# Substitutions in a minibinder against a Saccharothrix immunity protein

Our target is immunity protein 50 of a polymorphic toxin system from Saccharothrix.

Target sequence: MMNAHLNIYFEYLRRASWSMTRVVVENDGDNVSLSVEATSPGEGLVLRLRFSGVTGLRLQQSEGFSLDLQIIDMTSDGWEGLRYKVTDPEHDILAFWCEDVQVDTL

Starting binder: SLSKNYRIEFDLSGKARAEDVVEMFQLAMKAMEEVDEEAEEEEEELVKEPKLYPERKDDGELVLLIITAKIKKSGGKITATVTYKEIKLN

Co-folded model of the target and the binder:
């Protein structure tokens, strides 16, 4: 079973190369969320990924800010609240776990 | 508790150089580790000393690049802002 937002994200990645323009980490007192915005030459929109229920967040310097996050559904491991494992295998800029991911455009 | 509310924002657009953005990420990571949750009712502002270096642009113009990072904690919210400025030298 795949989150419909993940299908949208993968379609956009297939279509173009995206560069991160904004990253926001926010805690509302109970939950940590992460938001990533990206643009691509020739695309007239801003792609935004929003992750909720974020844990284990690591931020590291990379040589670039390409949006090429790998998002793996880990539901089969049975860990509550750790549904998705998010990594950046090419640049290692971001790594974390989250409960949900939403994708939209601005 | 309300003392745990925070927001850390990285603006990755603009003319900043890659190595300066690296330093800004490291500064933000340190700010996240330095947050004292028990003292969240007070306003704190941490300003990193500006980095300055000259750069010659493609059109031959000589500029001084001024890059600053400001980390502000207010009302339990942490905001990190990168400011980029150019000043003509000739």

Every structure here is computed, and every verdict on binding is inferred from those models rather than measured.

## R7Y/I8T

We begin with R7Y/I8T, which scores below the starting design, so that design remains our parent. In the parent's first strand, Arg7 forms a salt bridge with target Glu26, and Ile8 pairs its backbone with target Val25. The variant cannot be placed reliably, so we cannot tell which substitution is responsible.

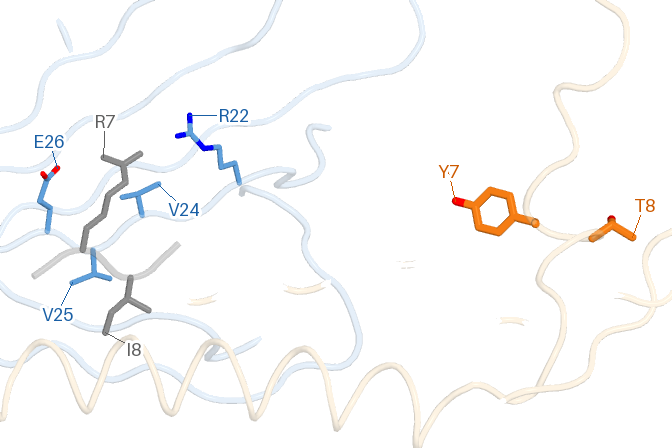
R7Y/I8T overlaid on the parent's pose near target Arg22, Val24, Val25 and Glu26, with old side chains gray, new ones orange and target residues blue. Only one of the repeated predictions is pictured each time, with dashes for its possible hydrogen bonds; the description keeps to bonds found in a majority of the models.

## N5P/V22P

N5P/V22P is predicted to be advantageous and becomes the parent. In a binder loop, Pro5 still rests against target Asp28 but loses Asn5's hydrogen bond to target Gly29. In the first helix, Val22 only grazed target Gln61, whereas Pro22 meets Leu59, Gln60 and Gln61. That broader contact may help, as may proline's rigidity, but the two substitutions arrive together.

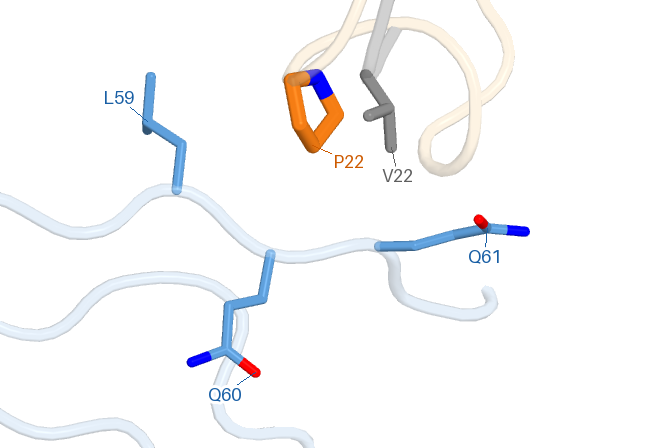
V22P beside target Leu59, Gln60 and Gln61, with the old binder overlaid on the new pose.

## E9L

With E9L the score is essentially unchanged, and we keep the parent. Binder Glu9 makes a salt bridge with target Arg22 and touches Val24; leucine lies against both. Perhaps nonpolar contact with the arginine's long stem compensates for the lost charge pair.

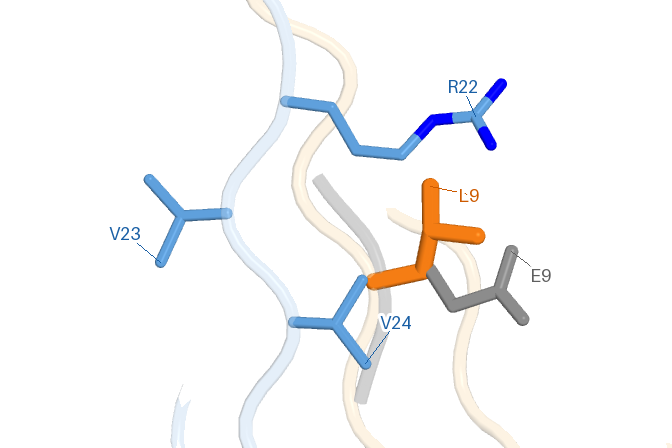
E9L with target Arg22, Val23 and Val24.

## A18S/E19R

Next, A18S/E19R is predicted to be tolerated, though we do not keep it. In the binder's helix, Ala18 sits against the target loop from Ser62 to Phe65, and Glu19 against Gln61. Neither replacement holds a consistent contact, so the contacts do not explain the level result.

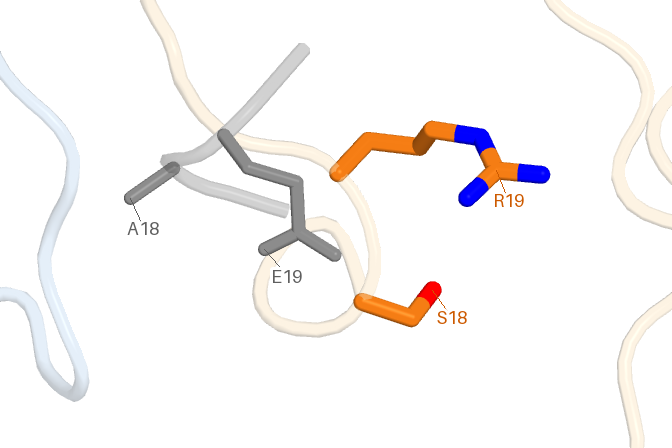
A18S/E19R with the old binder overlaid on the new pose and no target residue near enough to draw.

## Y6W/E42D

Y6W/E42D scores above the parent and replaces it. Like tyrosine, binder Trp6 pairs its backbone with target Asn27, but its larger ring system also reaches Val25 and Glu26. Binder position 42 has no lasting target contact either way. Tryptophan's added coverage is the likelier explanation, although it is not tested alone.

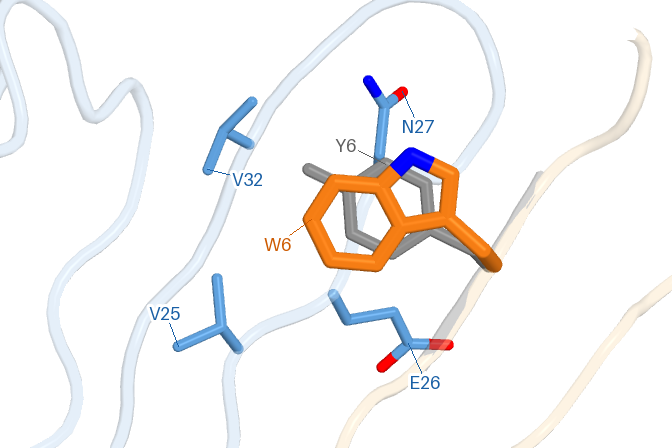
Y6W with target Val25, Glu26, Asn27 and Val32.

## R7E/K77R

For R7E/K77R, the prediction is neutral, and the parent stays. Binder Glu7 swaps a salt bridge with target Glu26 for a like-charge encounter, while also removing the positive charge near target Arg22. Binder Arg77 preserves lysine's bridge to Glu26. The electrostatic changes may offset each other, suggesting that the bridge from position 7 is dispensable.

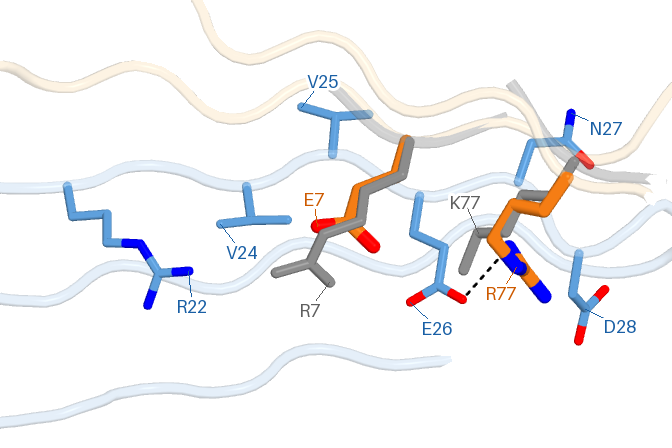
R7E/K77R with target Arg22 and Val24 through Asp28.

## F10L/P22V

F10L/P22V is predicted to be damaging, so we set it aside. Binder Leu10 keeps the backbone pairing with target Val23 and adds side-chain contact there. Val22 touches target Leu59 as well as proline's partners, Gln60 and Gln61. Elsewhere, though, binder Ala16 loses target Phe65, and binder Glu19 loses its backbone bond to Ser62, hinting at a shifted helix.

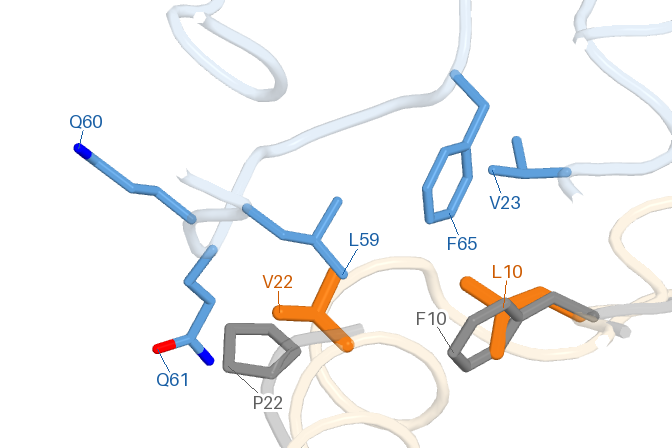
F10L/P22V with target Val23, Leu59, Gln60, Gln61 and Phe65.

## F10L

On its own, F10L scores above the parent, and we carry it forward. Leucine again nestles against target Val23 with the backbone pairing intact, apparently fitting better than the rigid ring. Notice what this tells us about the previous variant: P22V probably caused that decline.

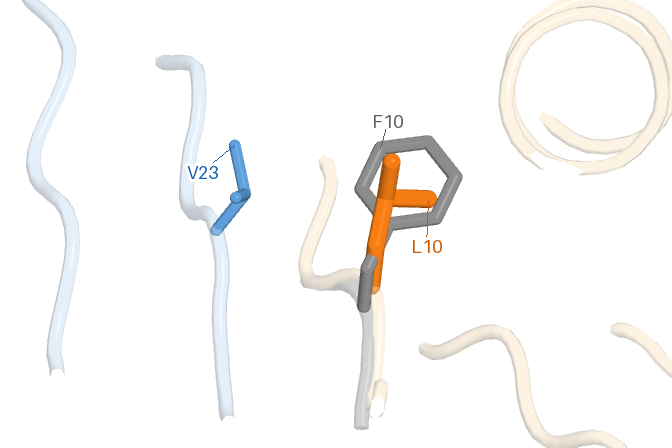
F10L against target Val23.

## L12N/V21M

L12N/V21M falls far below the parent. In the loop after the binder's first strand, Leu12 touches target Met20, Thr21, Val23 and Phe65; Asn12 retains only the backbone bond to Thr21. Binder position 21, now methionine, trades target Phe65 for Val23. Both substitutions withdraw nonpolar contact from Phe65, a plausible source of the loss.

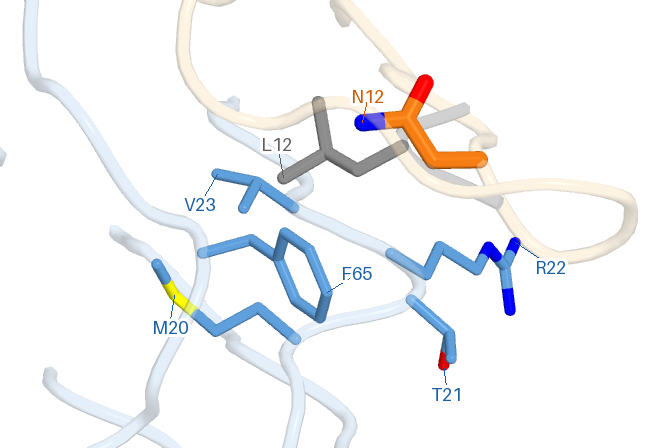
L12N with target Met20 through Val23 and Phe65.

## L12F/S13A

The prediction for L12F/S13A is damaging. Binder Phe12 keeps target Thr21, Val23 and Phe65 but exchanges Met20 for Arg22, and Ala13 loses Ser13's backbone bond to Thr21. Either the ring's shape or that missing bond could matter, and we retain the parent.

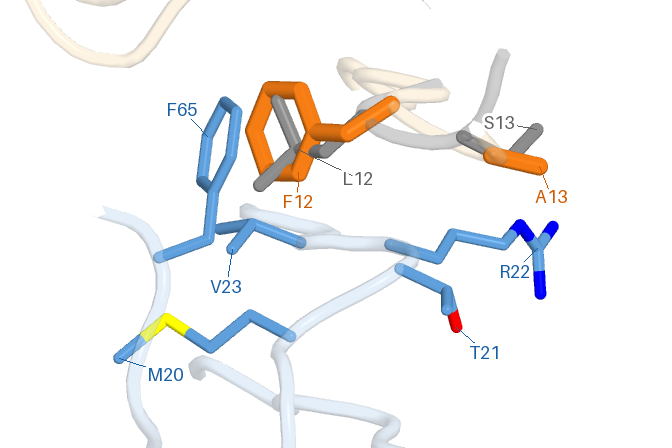
L12F/S13A with target Met20 through Val23 and Phe65.

## R7L/E34K

R7L/E34K is predicted to be advantageous, giving us a new parent. Binder Leu7 lies across target Val24 and Glu26 as arginine did, without the salt bridge but also without a positive charge near target Arg22. Nonpolar contact free of that repulsion may suit this spot. Binder position 34 stays out of steady contact, yet we cannot exclude an effect of its charge reversal.

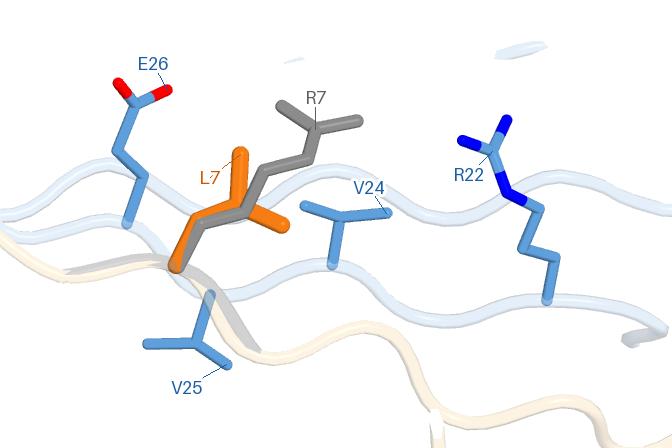
R7L with target Arg22, Val24, Val25 and Glu26.

## L10F/F25W

L10F/F25W scores below the parent. Binder Phe10 still meets target Val23, and Trp25, in the helix, meets target Val25 and Leu59 just as phenylalanine does. These unchanged partners explain little, but the result agrees with the earlier preference for Leu10.

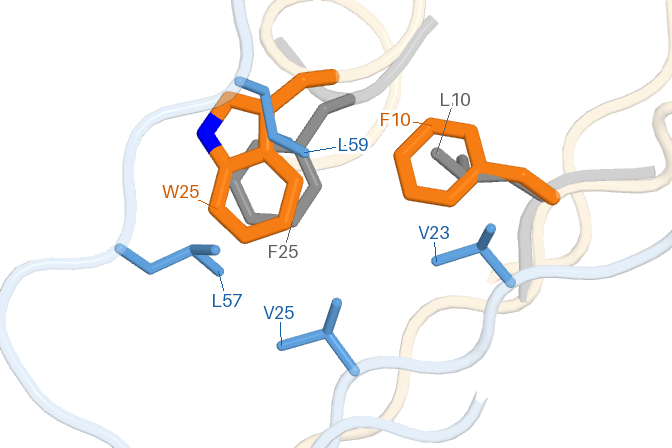
L10F/F25W with target Val23, Val25, Leu57 and Leu59.

## I8V/L10N

I8V/L10N is predicted to be severely damaging. Binder Ile8 and Leu10 pair with target Val25 and Val23, and the variant yields no trustworthy pose. Placing a polar amide against a valine seems more disruptive than trimming one carbon from isoleucine, but that is an inference.

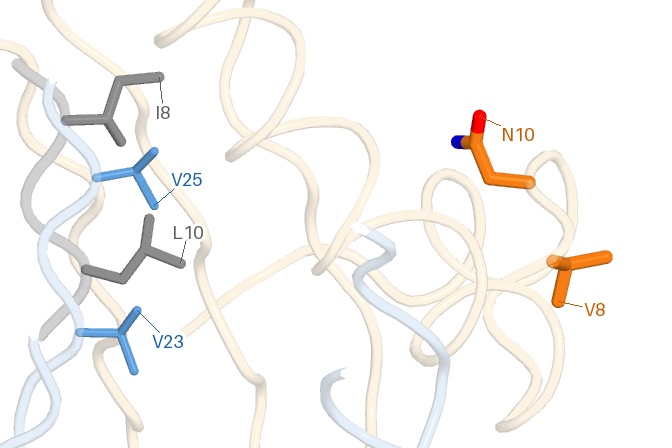
I8V/L10N overlaid on the parent's pose near target Val23 and Val25.

## A18P

A18P scores level with the parent and is not adopted. Binder Pro18 keeps alanine's contacts with target Ser62, Gly64 and Phe65, adding Glu63 and a backbone bond to Ser62. Proline is often accommodated at the start of a helix, but here the extra contacts bring no predicted gain.

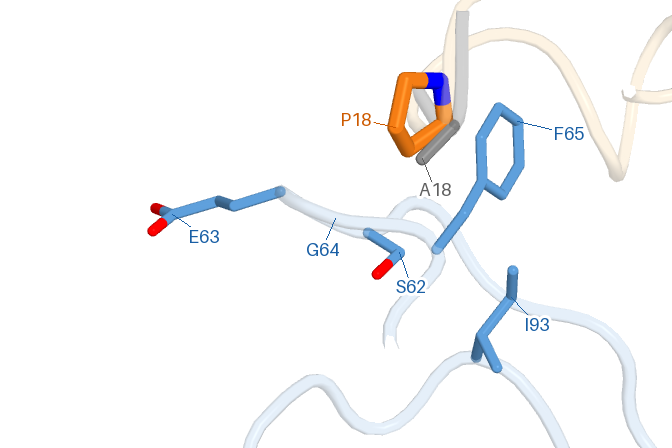
A18P with target Ser62 through Phe65 and Ile93.

## L10Y/L12F

With L10Y/L12F, we land far below the parent. Binder Tyr10 still touches target Val23, and Phe12 adds Val23 to leucine's partners, Met20, Thr21 and Phe65. Meanwhile, binder Phe25 loses target Val25. Two rings may crowd this patch, and tyrosine's hydroxyl may be poorly suited to it.

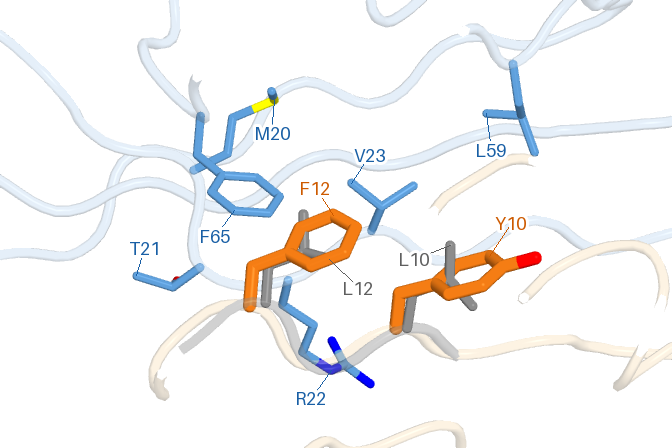
L10Y/L12F with target Met20 through Val23, Leu59 and Phe65.

## L7K/P22E

L7K/P22E is predicted to be damaging. Binder Lys7 contacts target Val24 and Glu26 like leucine, restoring a positive charge without gaining a salt bridge. Binder Glu22 keeps target Gln60 but loses proline's contact with Gln61. Both undo features of earlier gains, and either could be responsible.

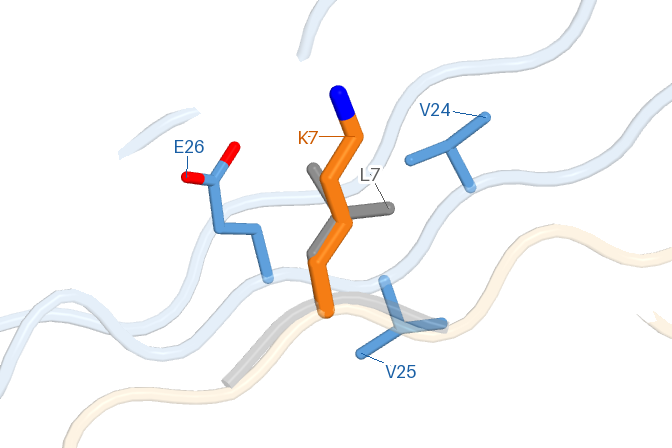
L7K with target Val24, Val25 and Glu26.

## R17F

The single substitution R17F is predicted to be tolerated, and the parent stands. This binder loop position only brushes target Phe65, whether arginine or phenylalanine. The new ring presumably sits too far out to stack usefully.

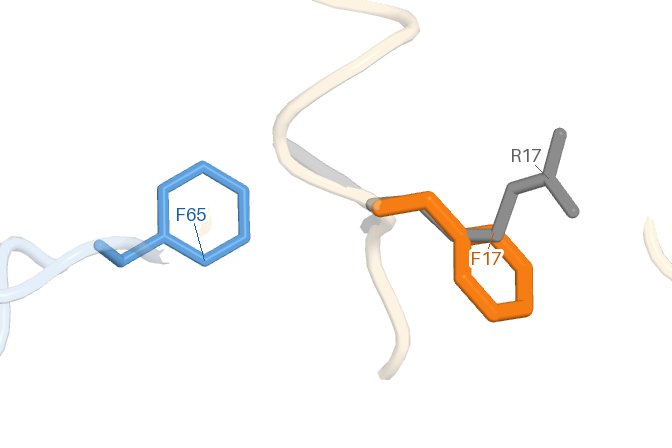
R17F near target Phe65.

## W6H/L12S

W6H/L12S scores far below the parent, and no dependable complex emerges. Binder Trp6 covers target Val25 and Asn27, while Leu12 covers Met20, Thr21 and Phe65. Smaller, more polar residues probably weaken the modelled grip at both ends of the strand.

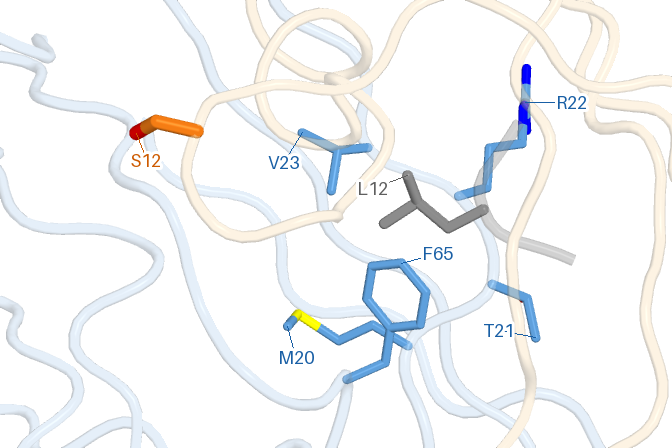
L12S overlaid on the parent's pose near target Met20 through Val23 and Phe65.

## W6L/L12Q

W6L/L12Q is predicted to be strongly damaging, again with an uncertain pose. Binder Leu6 is hydrophobic but offers less surface than tryptophan, and Gln12 would bring an amide to target Met20 and Phe65. Every polar replacement of Leu12 accompanies a large drop, though always alongside another substitution.

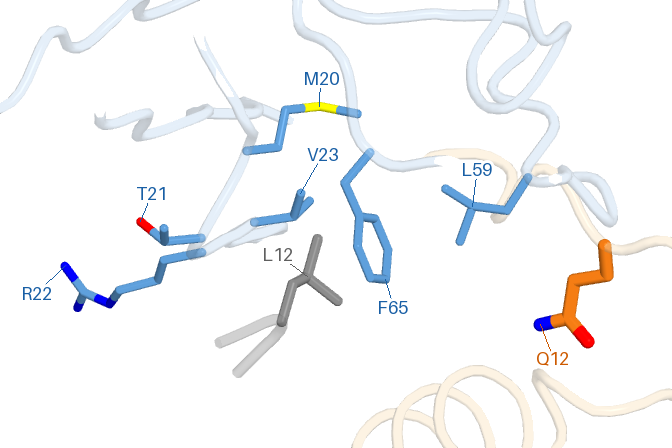
L12Q overlaid on the parent's pose near target Met20 through Val23, Leu59 and Phe65.

## The resulting design

Our best design carries N5P/Y6W/R7L/F10L/V22P/E34K/E42D. It scores far above the start, with a confidently predicted interface.

Final binder: SLSKPWLIELDLSGKARAEDVPEMFQLAMKAMEKVDEEAEEDEEELVKEPKLYPERKDDGELVLLIITAKIKKSGGKITATVTYKEIKLN

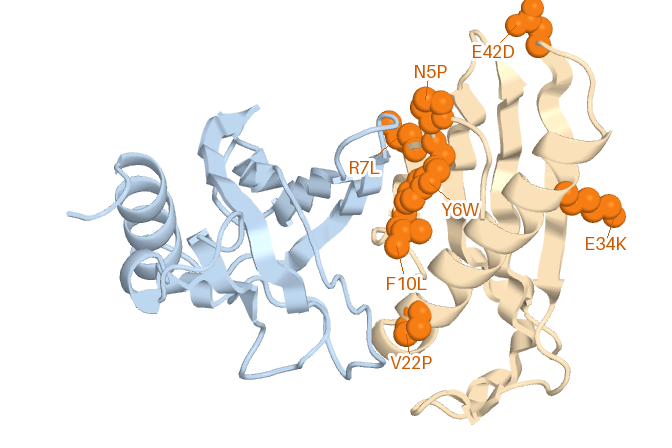
The final complex, with the target pale blue, the binder pale orange and side chains that differ from the start as orange spheres.

So what does this target want? The predictions favor a binder strand whose backbone pairs with target Thr21, Val23, Val25 and Asn27 through binder positions 13, 12, 10, 8 and 6. Along it, they favor broad tryptophan at 6, isoleucine at 8, and leucine at 7, 10 and 12. Of these preferences, only Leu10 is tested alone.

The binder's helix supplies the second surface: Ala18 and Val21 against target Phe65, Pro22 against Gln60 and Gln61, and Phe25 against Val25 and Leu59. Binder Glu9 and Lys77 form salt bridges with target Arg22 and Glu26, although position 9 also accepts leucine, and positions 17 to 19 allow some variety.

The predictions argue against polar or aromatic residues at binder positions 10 and 12, shrinking Trp6, and replacing Pro22. Above all, they favor nonpolar side chains of the right size around an intact strand pairing.